The target is flagellar assembly factor FliW from Nocardioidaceae.

Target sequence: MDIPVIELAHPMPGFPADERFALVRLDDTGVLHGFRSLDSDDLQFVVVPPAPFYPDYAPEIADDVADELGISSDSADDVLVLLVVRAGATLADTTVNLRAPLVVNPATRRASQVILDDVALPLAAPLVA

Starting binder sequence: SEIRRKARRLILLLLKAMGEAIEALTPEELEEIERLKEELARYFEEEGETPEEVMFRIPFRRR

Co-folded model of the target and the binder:
């Protein structure tokens, strides 16, 4: 799925000037995406879906965050959850942040990288088992 | 599920292909990418499911 303009409710850490992003497919089958800044020419986060890697992953979203993204209790199942990839030297060193998922509401085109309360969730979870 | 396992493998190969990592794709891995793309596309077409439904939409709750 491609989404041409997504507005962040809050800037991503380290990137305070980047407020608008596109979600862009990086492959024809739709399994790999870029979260690409429209405010900076050279900023893109590679994002992956959680289910293929962490099928039991079920984050809890604070009510105020859900409200900011326009998520109703009836529409919670329609939001996209994306994991930001931190590339390592090899695939074995490549990780995702399970404590800070990127949450996208396609209906409102709003998103936020959400810091979860569960401190047991790893900040650098491997993609290779 | 088998389709999620195939998606996981394809994602890993694509990440390897995109990186400036020391590892290079072998001819066998390049062929595997194309095979997995075909298998996933066929699955989504035949089952009437989307990548979003299978992989990106996961349960969460408000607090």
């Amino acid at each position: 799925m491609d989404i041409p303009v997504i507005e962040l409710a809050h800037p991503m850490p380290g990137f305070p000037a980047d407020e608008r992003f596109a979600l862009v497919r990086l492959d024809d089958t739709g399994v790999l995406h870029g979260f690409r800044s429209l405010d900076s020419d050279d900023l893109q986060f590679v994002v992956v879906p959680p289910a293929p890697f962490y099928p039991d992953y079920a984050p809890e979203i604070a009510d105020d965050v859900a409200d900011e993204l326009g998520i109703s209790s009836d529409s919670a199942d329609d939001v996209l959850v994306l994991l930001v990839v931190r590339a390592g030297a090899t695939l074995a060193d490549t990780t995702v942040n399970l404590r800070a998922p990127l949450v996208v509401n396609p209906a409102t085109r709003r998103a936020s990288q959400v810091i979860l309360d569960d401190v047991a969730l790893p900040l650098a979870a491997p993609l290779v088992a | 599920s088998e389709i999620r396992r195939k998606a996981r493998r394809l994602i890993l190969l694509l990440l390897k292909a995109m990186g400036e990592a020391i590892e290079a794709l072998t001819p066998e891995e390049l062929e595997e990418i194309e095979r997995l793309k075909e298998e996933l596309a066929r699955y989504f077409e035949e089952e009437g499911e989307t990548p979003e439904e299978v992989m990106f939409r996961i349960p969460f709750r408000r607090r």

Every structure here, and every rise, fall or lack of change in affinity, is computed rather than measured.

The first variant carries F44V, and predicted affinity falls. Phe44, in the binder's second helix, only grazes the target's Thr29, and the smaller valine makes no lasting contact with FliW. Other contacts shift in both directions, including the loss of a backbone hydrogen bond between binder Met55 and target Ala51. Since the ring does so little directly, it may matter more as a support for the binder's helices. Phe44 stays.

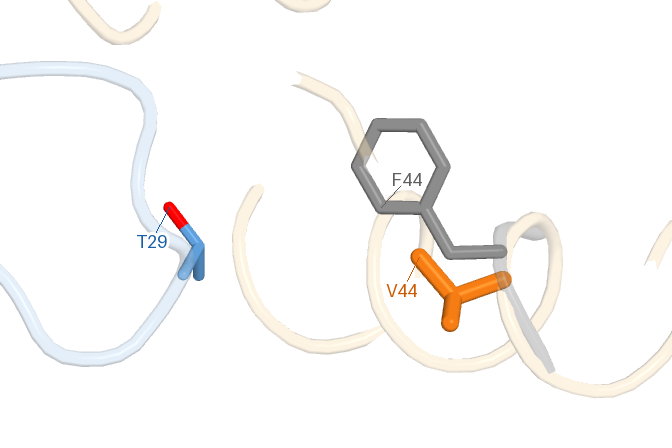
F44V is shown near target Thr29, with the old side chain in gray, the new one in orange and target residues in blue. Each close-up shows one of several predicted models, with close polar atoms joined by dashes; the text goes by what most predictions agree on, which may be fewer bonds.

R61N, in the binder's C-terminal strand, leaves predicted affinity about the same. Arg61 lies against the target's Glu60 and forms a salt bridge with it. Asparagine gives up both interactions but keeps the backbone hydrogen bond to target Ile61, which suggests that the main chain matters more here than the charge. The substitution is not carried forward.

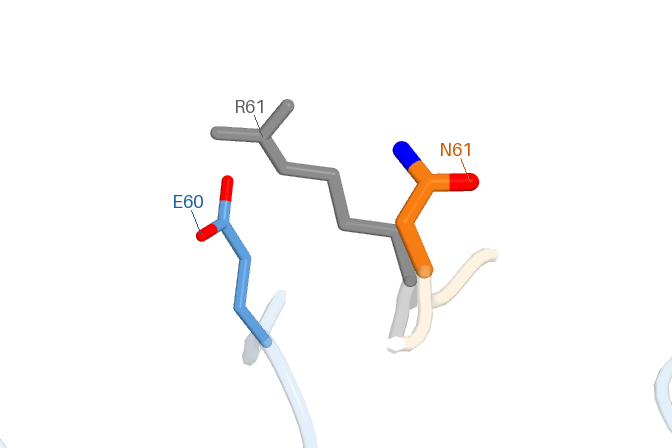
R61N is shown beside target Glu60.

With R8D, predicted affinity falls sharply. Arg8 reaches from the binder's first helix to rest on the target's Pro52 and Phe53. Aspartate is much shorter and oppositely charged, so it probably cannot cover these rings as the long arginine side chain does. The variant has no reliable modelled placement on FliW, so its contacts cannot be examined. The working design keeps Arg8.

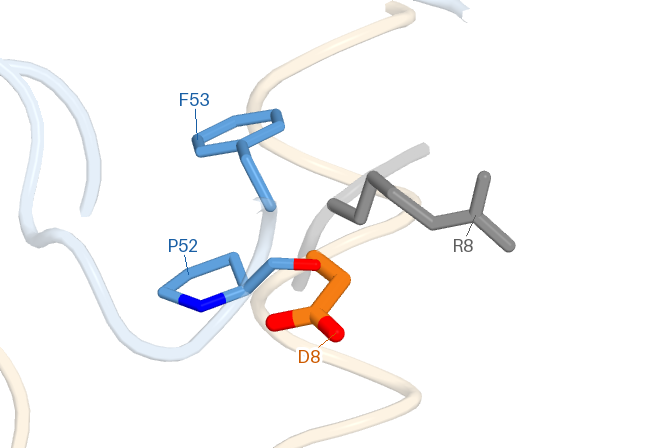
R8D is shown with target Pro52 and Phe53.

Predicted affinity holds steady with I58V, in the loop after the binder's third helix. Ile58 sits among the target's Pro50, Tyr57, Pro59 and Val81. Valine, one carbon smaller, loses Tyr57 but still reaches the others, while some contacts around the third helix rearrange. This nonpolar patch seems to tolerate a slightly smaller occupant. Ile58 is retained.

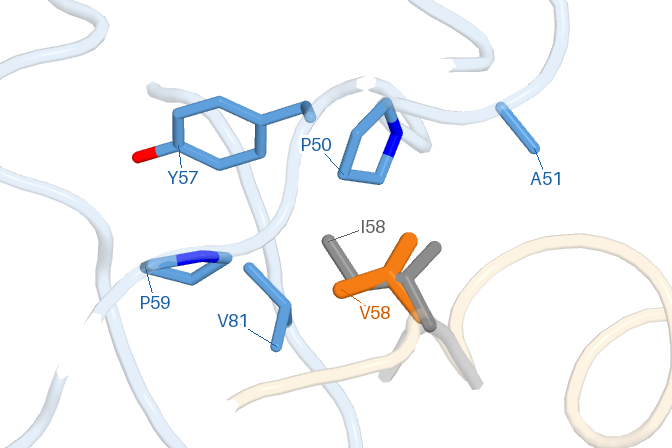
I58V is shown among target Pro50, Tyr57, Pro59 and Val81.

K37L makes little difference to predicted affinity. Lys37, in the binder's second helix, leans on the target's Thr29, and leucine does the same, so that contact apparently needs no positive charge. A hydrogen bond from binder Arg62 to the backbone of target Asp63 disappears without evident cost. The working design is unchanged.

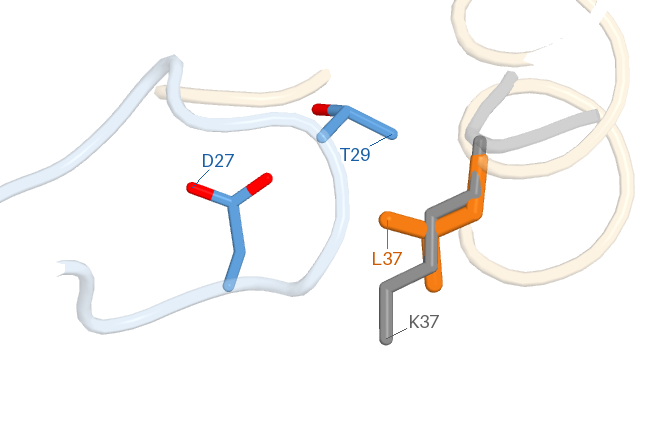
K37L is shown near target Asp27 and Thr29.

The F56V variant also has about the same predicted affinity as the working design. Phe56, in the binder's third helix, contacts the target's His33, Pro49, Leu80 and Leu82 and shares a backbone hydrogen bond with target Val81. Valine loses only His33. The remaining hydrophobic contacts and the backbone bond may be enough to hold this segment in place. Phe56 stays.

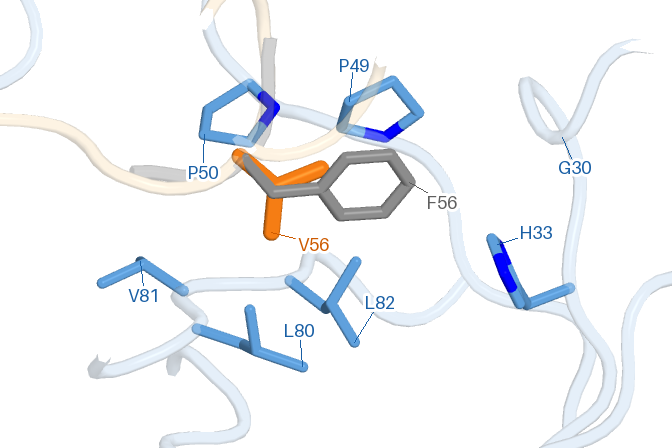
F56V is shown with target His33, Pro49, Leu80, Val81 and Leu82.

L15E causes a large fall in predicted affinity. Leu15, in the binder's first helix, touches the target's Leu32 in a neighborhood of valines and leucines. With glutamate there, no dependable bound arrangement emerges. A likely reason is that the carboxylate would have to shed its water without finding a polar partner, a costly exchange even at a position with little direct contact. Leu15 is kept.

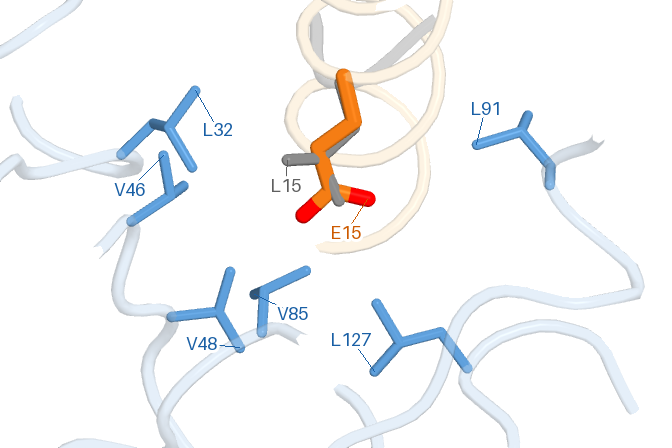
L15E is overlaid on the working design's pose, among target Leu32, Val46, Val48, Val85, Leu91 and Leu127.

With L10Y, predicted affinity rises. Leu10, in the binder's first helix, contacts only the target's Val31. Tyrosine keeps that contact, extends along the same target loop to Thr29 and Asp27, and forms a hydrogen bond with Asp27. A ring tipped with a hydroxyl appears well suited to this mix of nonpolar and polar surface. Elsewhere, binder Phe44 and Phe56 settle against target Val31 and binder Arg8 gains a hydrogen bond to the backbone of target Leu127, while binder Leu15 eases away from target Leu32. This variant becomes the working design.

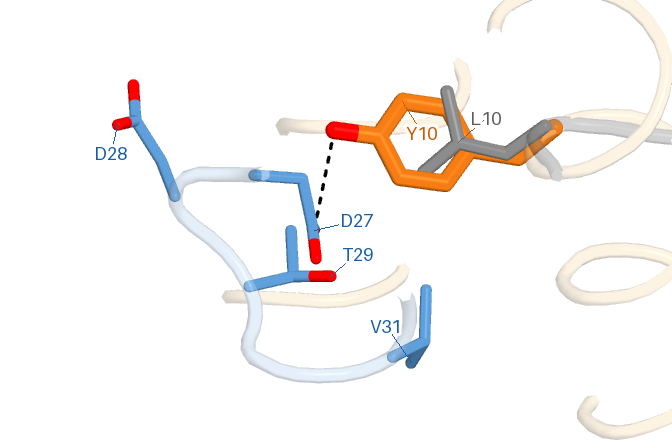
L10Y is shown beside target Asp27, Asp28, Thr29 and Val31.

On this background, R61M leaves predicted affinity essentially unchanged. Binder Arg61 now makes backbone hydrogen bonds with the target's Pro59 and Ile61 and lies along target Glu60. Methionine preserves all of these, although neighboring binder Arg62 loses its packing against target Asp63. As with asparagine, the backbone pairing seems indifferent to the loss of charge. Arg61 remains.

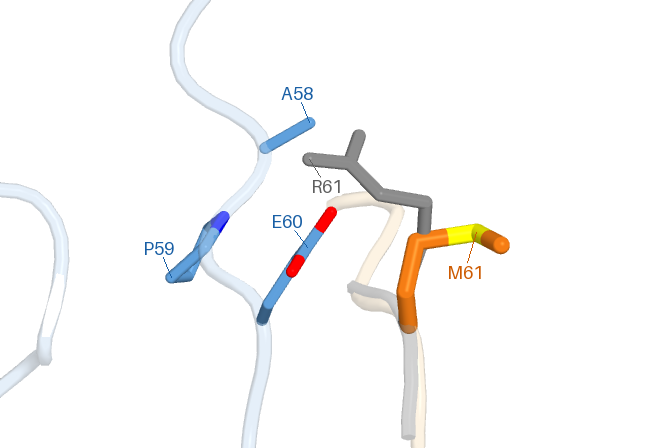
R61M is shown with target Ala58, Pro59 and Glu60.

I58L has a neutral effect on predicted affinity. Moving the branch point of the side chain keeps the contacts with the target's Pro50 and Tyr57 but trades its Pro59 and Val81 for Ala51. Taken with the valine result, this suggests that the patch accepts several aliphatic shapes. The working design keeps isoleucine.

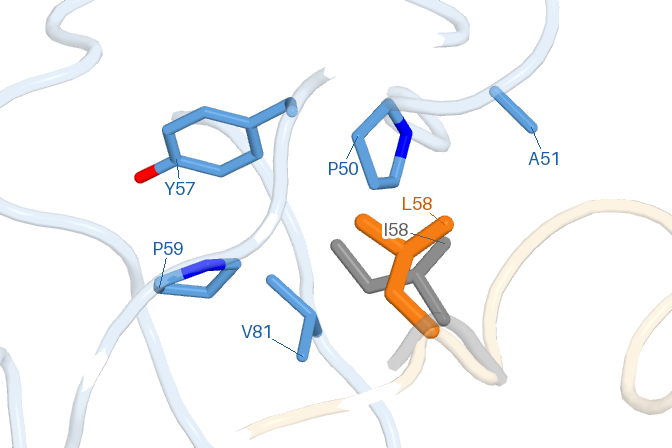
I58L is shown among target Pro50, Ala51, Tyr57, Pro59 and Val81.

Predicted affinity falls steeply with F44Y. In the working design, binder Phe44 rests against the target's Val31, whereas tyrosine only brushes that residue and nearby Thr29. So modest a change in contacts does not explain so large a fall. The added hydroxyl may be hard to accommodate where the binder's helices meet. With both valine and tyrosine faring worse, the position seems to favor a large, wholly nonpolar side chain, and Phe44 stays.

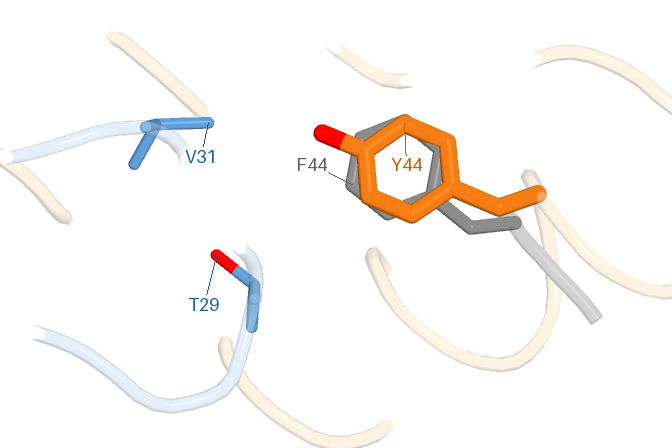
F44Y is shown near target Thr29 and Val31.

Y10W brings a fall in predicted affinity. Like tyrosine, tryptophan contacts the target's Asp27 and Thr29 and hydrogen bonds to Asp27, and it adds a hydrogen bond to Thr29. However, it loses target Val31, and binder Lys37 comes away from target Thr29. The extra hydrogen bond apparently does not repay the lost packing. Tyr10 is retained, the only residue tried at this binder position that reaches both Asp27 and Val31 on the target.

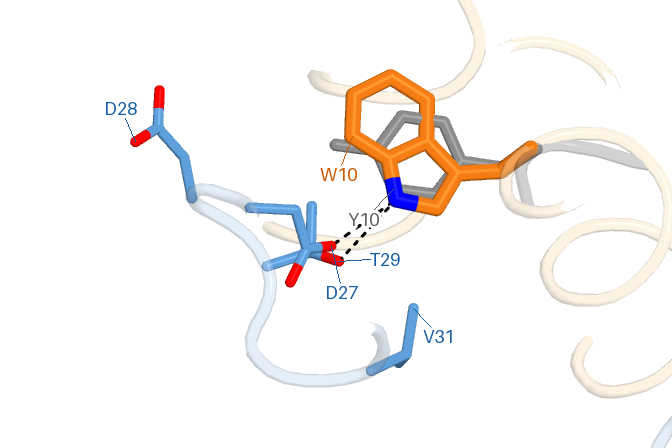
Y10W is shown beside target Asp27, Asp28, Thr29 and Val31.

In the L15R variant, predicted affinity falls a long way. Binder Leu15 now makes only glancing contact with the target's Leu32, Val46, Val48, Leu91 and Leu127, yet replacing it with arginine leaves the complex without a trustworthy model. Charges of both signs have now fared badly, which points to the hydrophobic surroundings as the constraint. The substitution is dropped.

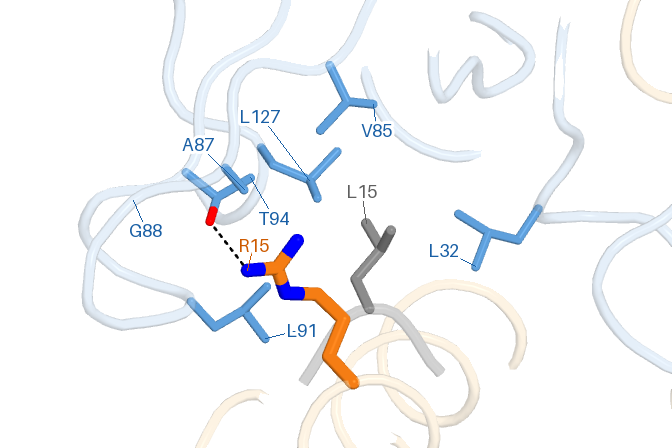
L15R is shown with target residues including Leu32, Val85, Leu91 and Leu127.

F60W produces a rise in predicted affinity. Phe60, in the loop leading into the binder's strand, sits against the target's Pro59, Ile61, Ala76 and Val79. Tryptophan keeps these and also reaches the target's Ile71, Asp74 and Ser75. The larger indole ring probably fills this mostly nonpolar site more completely, and the gain comes even though binder Arg57 loses its packing and salt bridge with target Asp78. F60W joins L10Y in the working design.

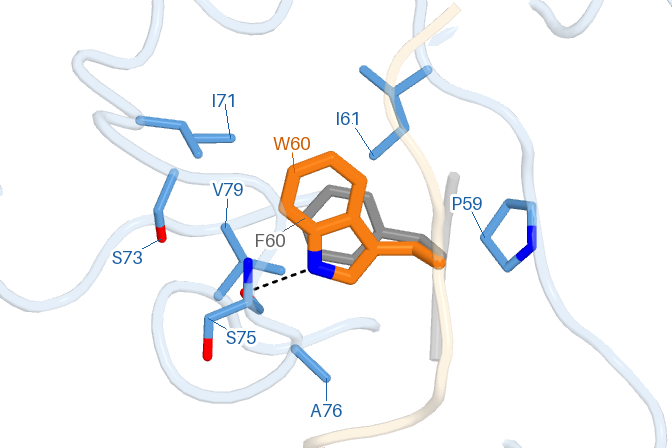
F60W is shown among target Pro59, Ile61, Ile71, Ser75, Ala76 and Val79.

Predicted affinity barely moves with F56Y. Tyrosine retains the contacts of binder Phe56, adds one with the target's Val48, and forms hydrogen bonds to target His33 and the backbone of target Val31. Binder Met55 meanwhile loses its contact with that valine. The new bonds may only offset the cost of taking the hydroxyl out of water, so a richer set of contacts need not mean tighter predicted binding. Phe56 is kept.

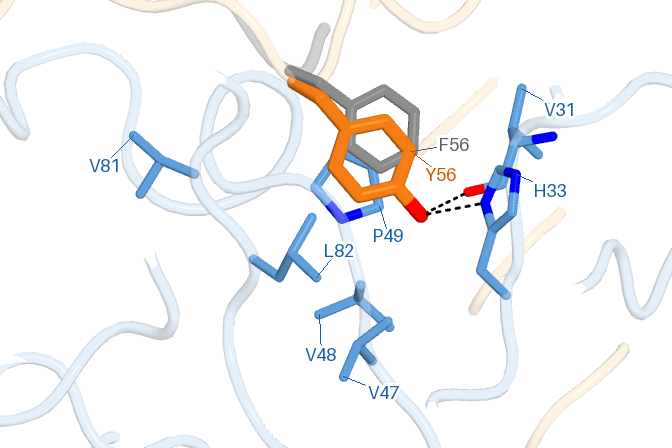
F56Y is shown with target Val31, His33, Val48, Pro49, Val81 and Leu82.

E20D leaves predicted affinity level. Glu20, in the binder's first helix, has no persistent contact with FliW in the working design, and the shorter aspartate merely skims the target's Ala89. With the charge preserved, there seems to be little to gain or lose. Glu20 stays.

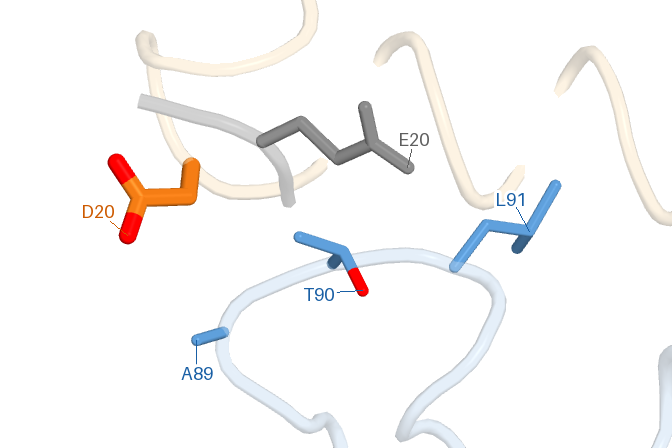
E20D is shown near target Ala89, Thr90 and Leu91.

With G19I, predicted affinity rises. Gly19, also in the binder's first helix, has no side chain and makes no stable contact with the target. Isoleucine reaches across to the target's Ala87, Thr90 and Thr94, whose methyl groups offer it a nonpolar surface. It probably fills a vacant space, and replacing a flexible glycine may steady the helix as well. The substitution is carried forward.

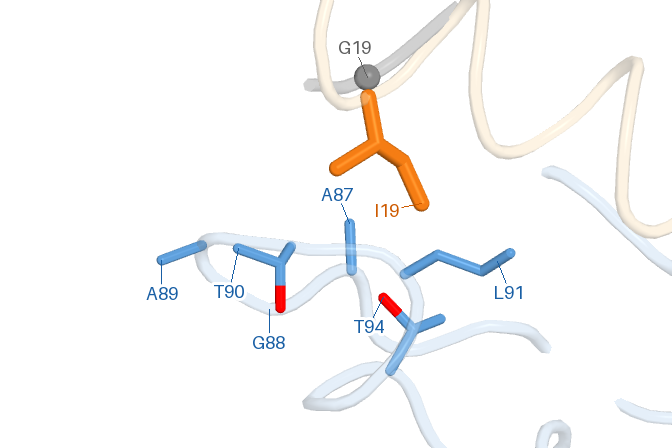
G19I is shown with target residues including Ala87, Thr90 and Thr94.

The best design overall is L10Y/G19I/F60W. Its predicted affinity is far above that of the starting binder, and its interface is modelled with confidence.

Final binder sequence: SEIRRKARRYILLLLKAMIEAIEALTPEELEEIERLKEELARYFEEEGETPEEVMFRIPWRRR

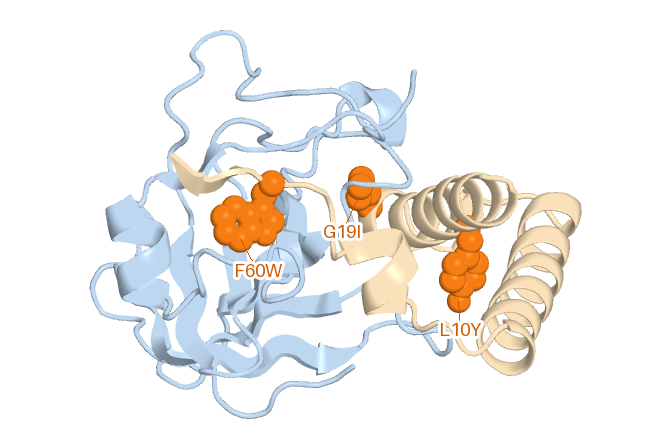
The whole final complex is shown with the target in pale blue, the binder in pale orange and the side chains of L10Y/G19I/F60W as orange spheres.

Against FliW, the predictions favor a binder that combines a closely fitted first helix with an extended C-terminal segment. On that helix, binder position 10 does best with tyrosine, which spans the target's Val31 and Asp27, and position 19 benefits from a nonpolar side chain such as isoleucine that reaches target Ala87, Thr90 and Thr94. Binder Arg8, over target Pro52 and Phe53, and binder Leu15, facing a hydrophobic patch, are worth preserving, as is Phe44 in the second helix. In the C-terminal segment, position 60 favors the large ring of tryptophan against target Pro59, Ile61, Ile71, Ala76 and Val79.

Other binder positions allow more freedom in the predictions. Position 56 accepts phenylalanine, tyrosine or valine, and position 61 accepts arginine, asparagine or methionine, in each case with backbone hydrogen bonding intact. Position 58 takes any of the branched aliphatic residues, and the changes tried at 20 and 37 are neutral. The predictions argue against aspartate at 8, a charge of either sign at 15, and valine or tyrosine at 44, and against a bulkier ring at 10 that gains a hydrogen bond at the expense of nonpolar contact.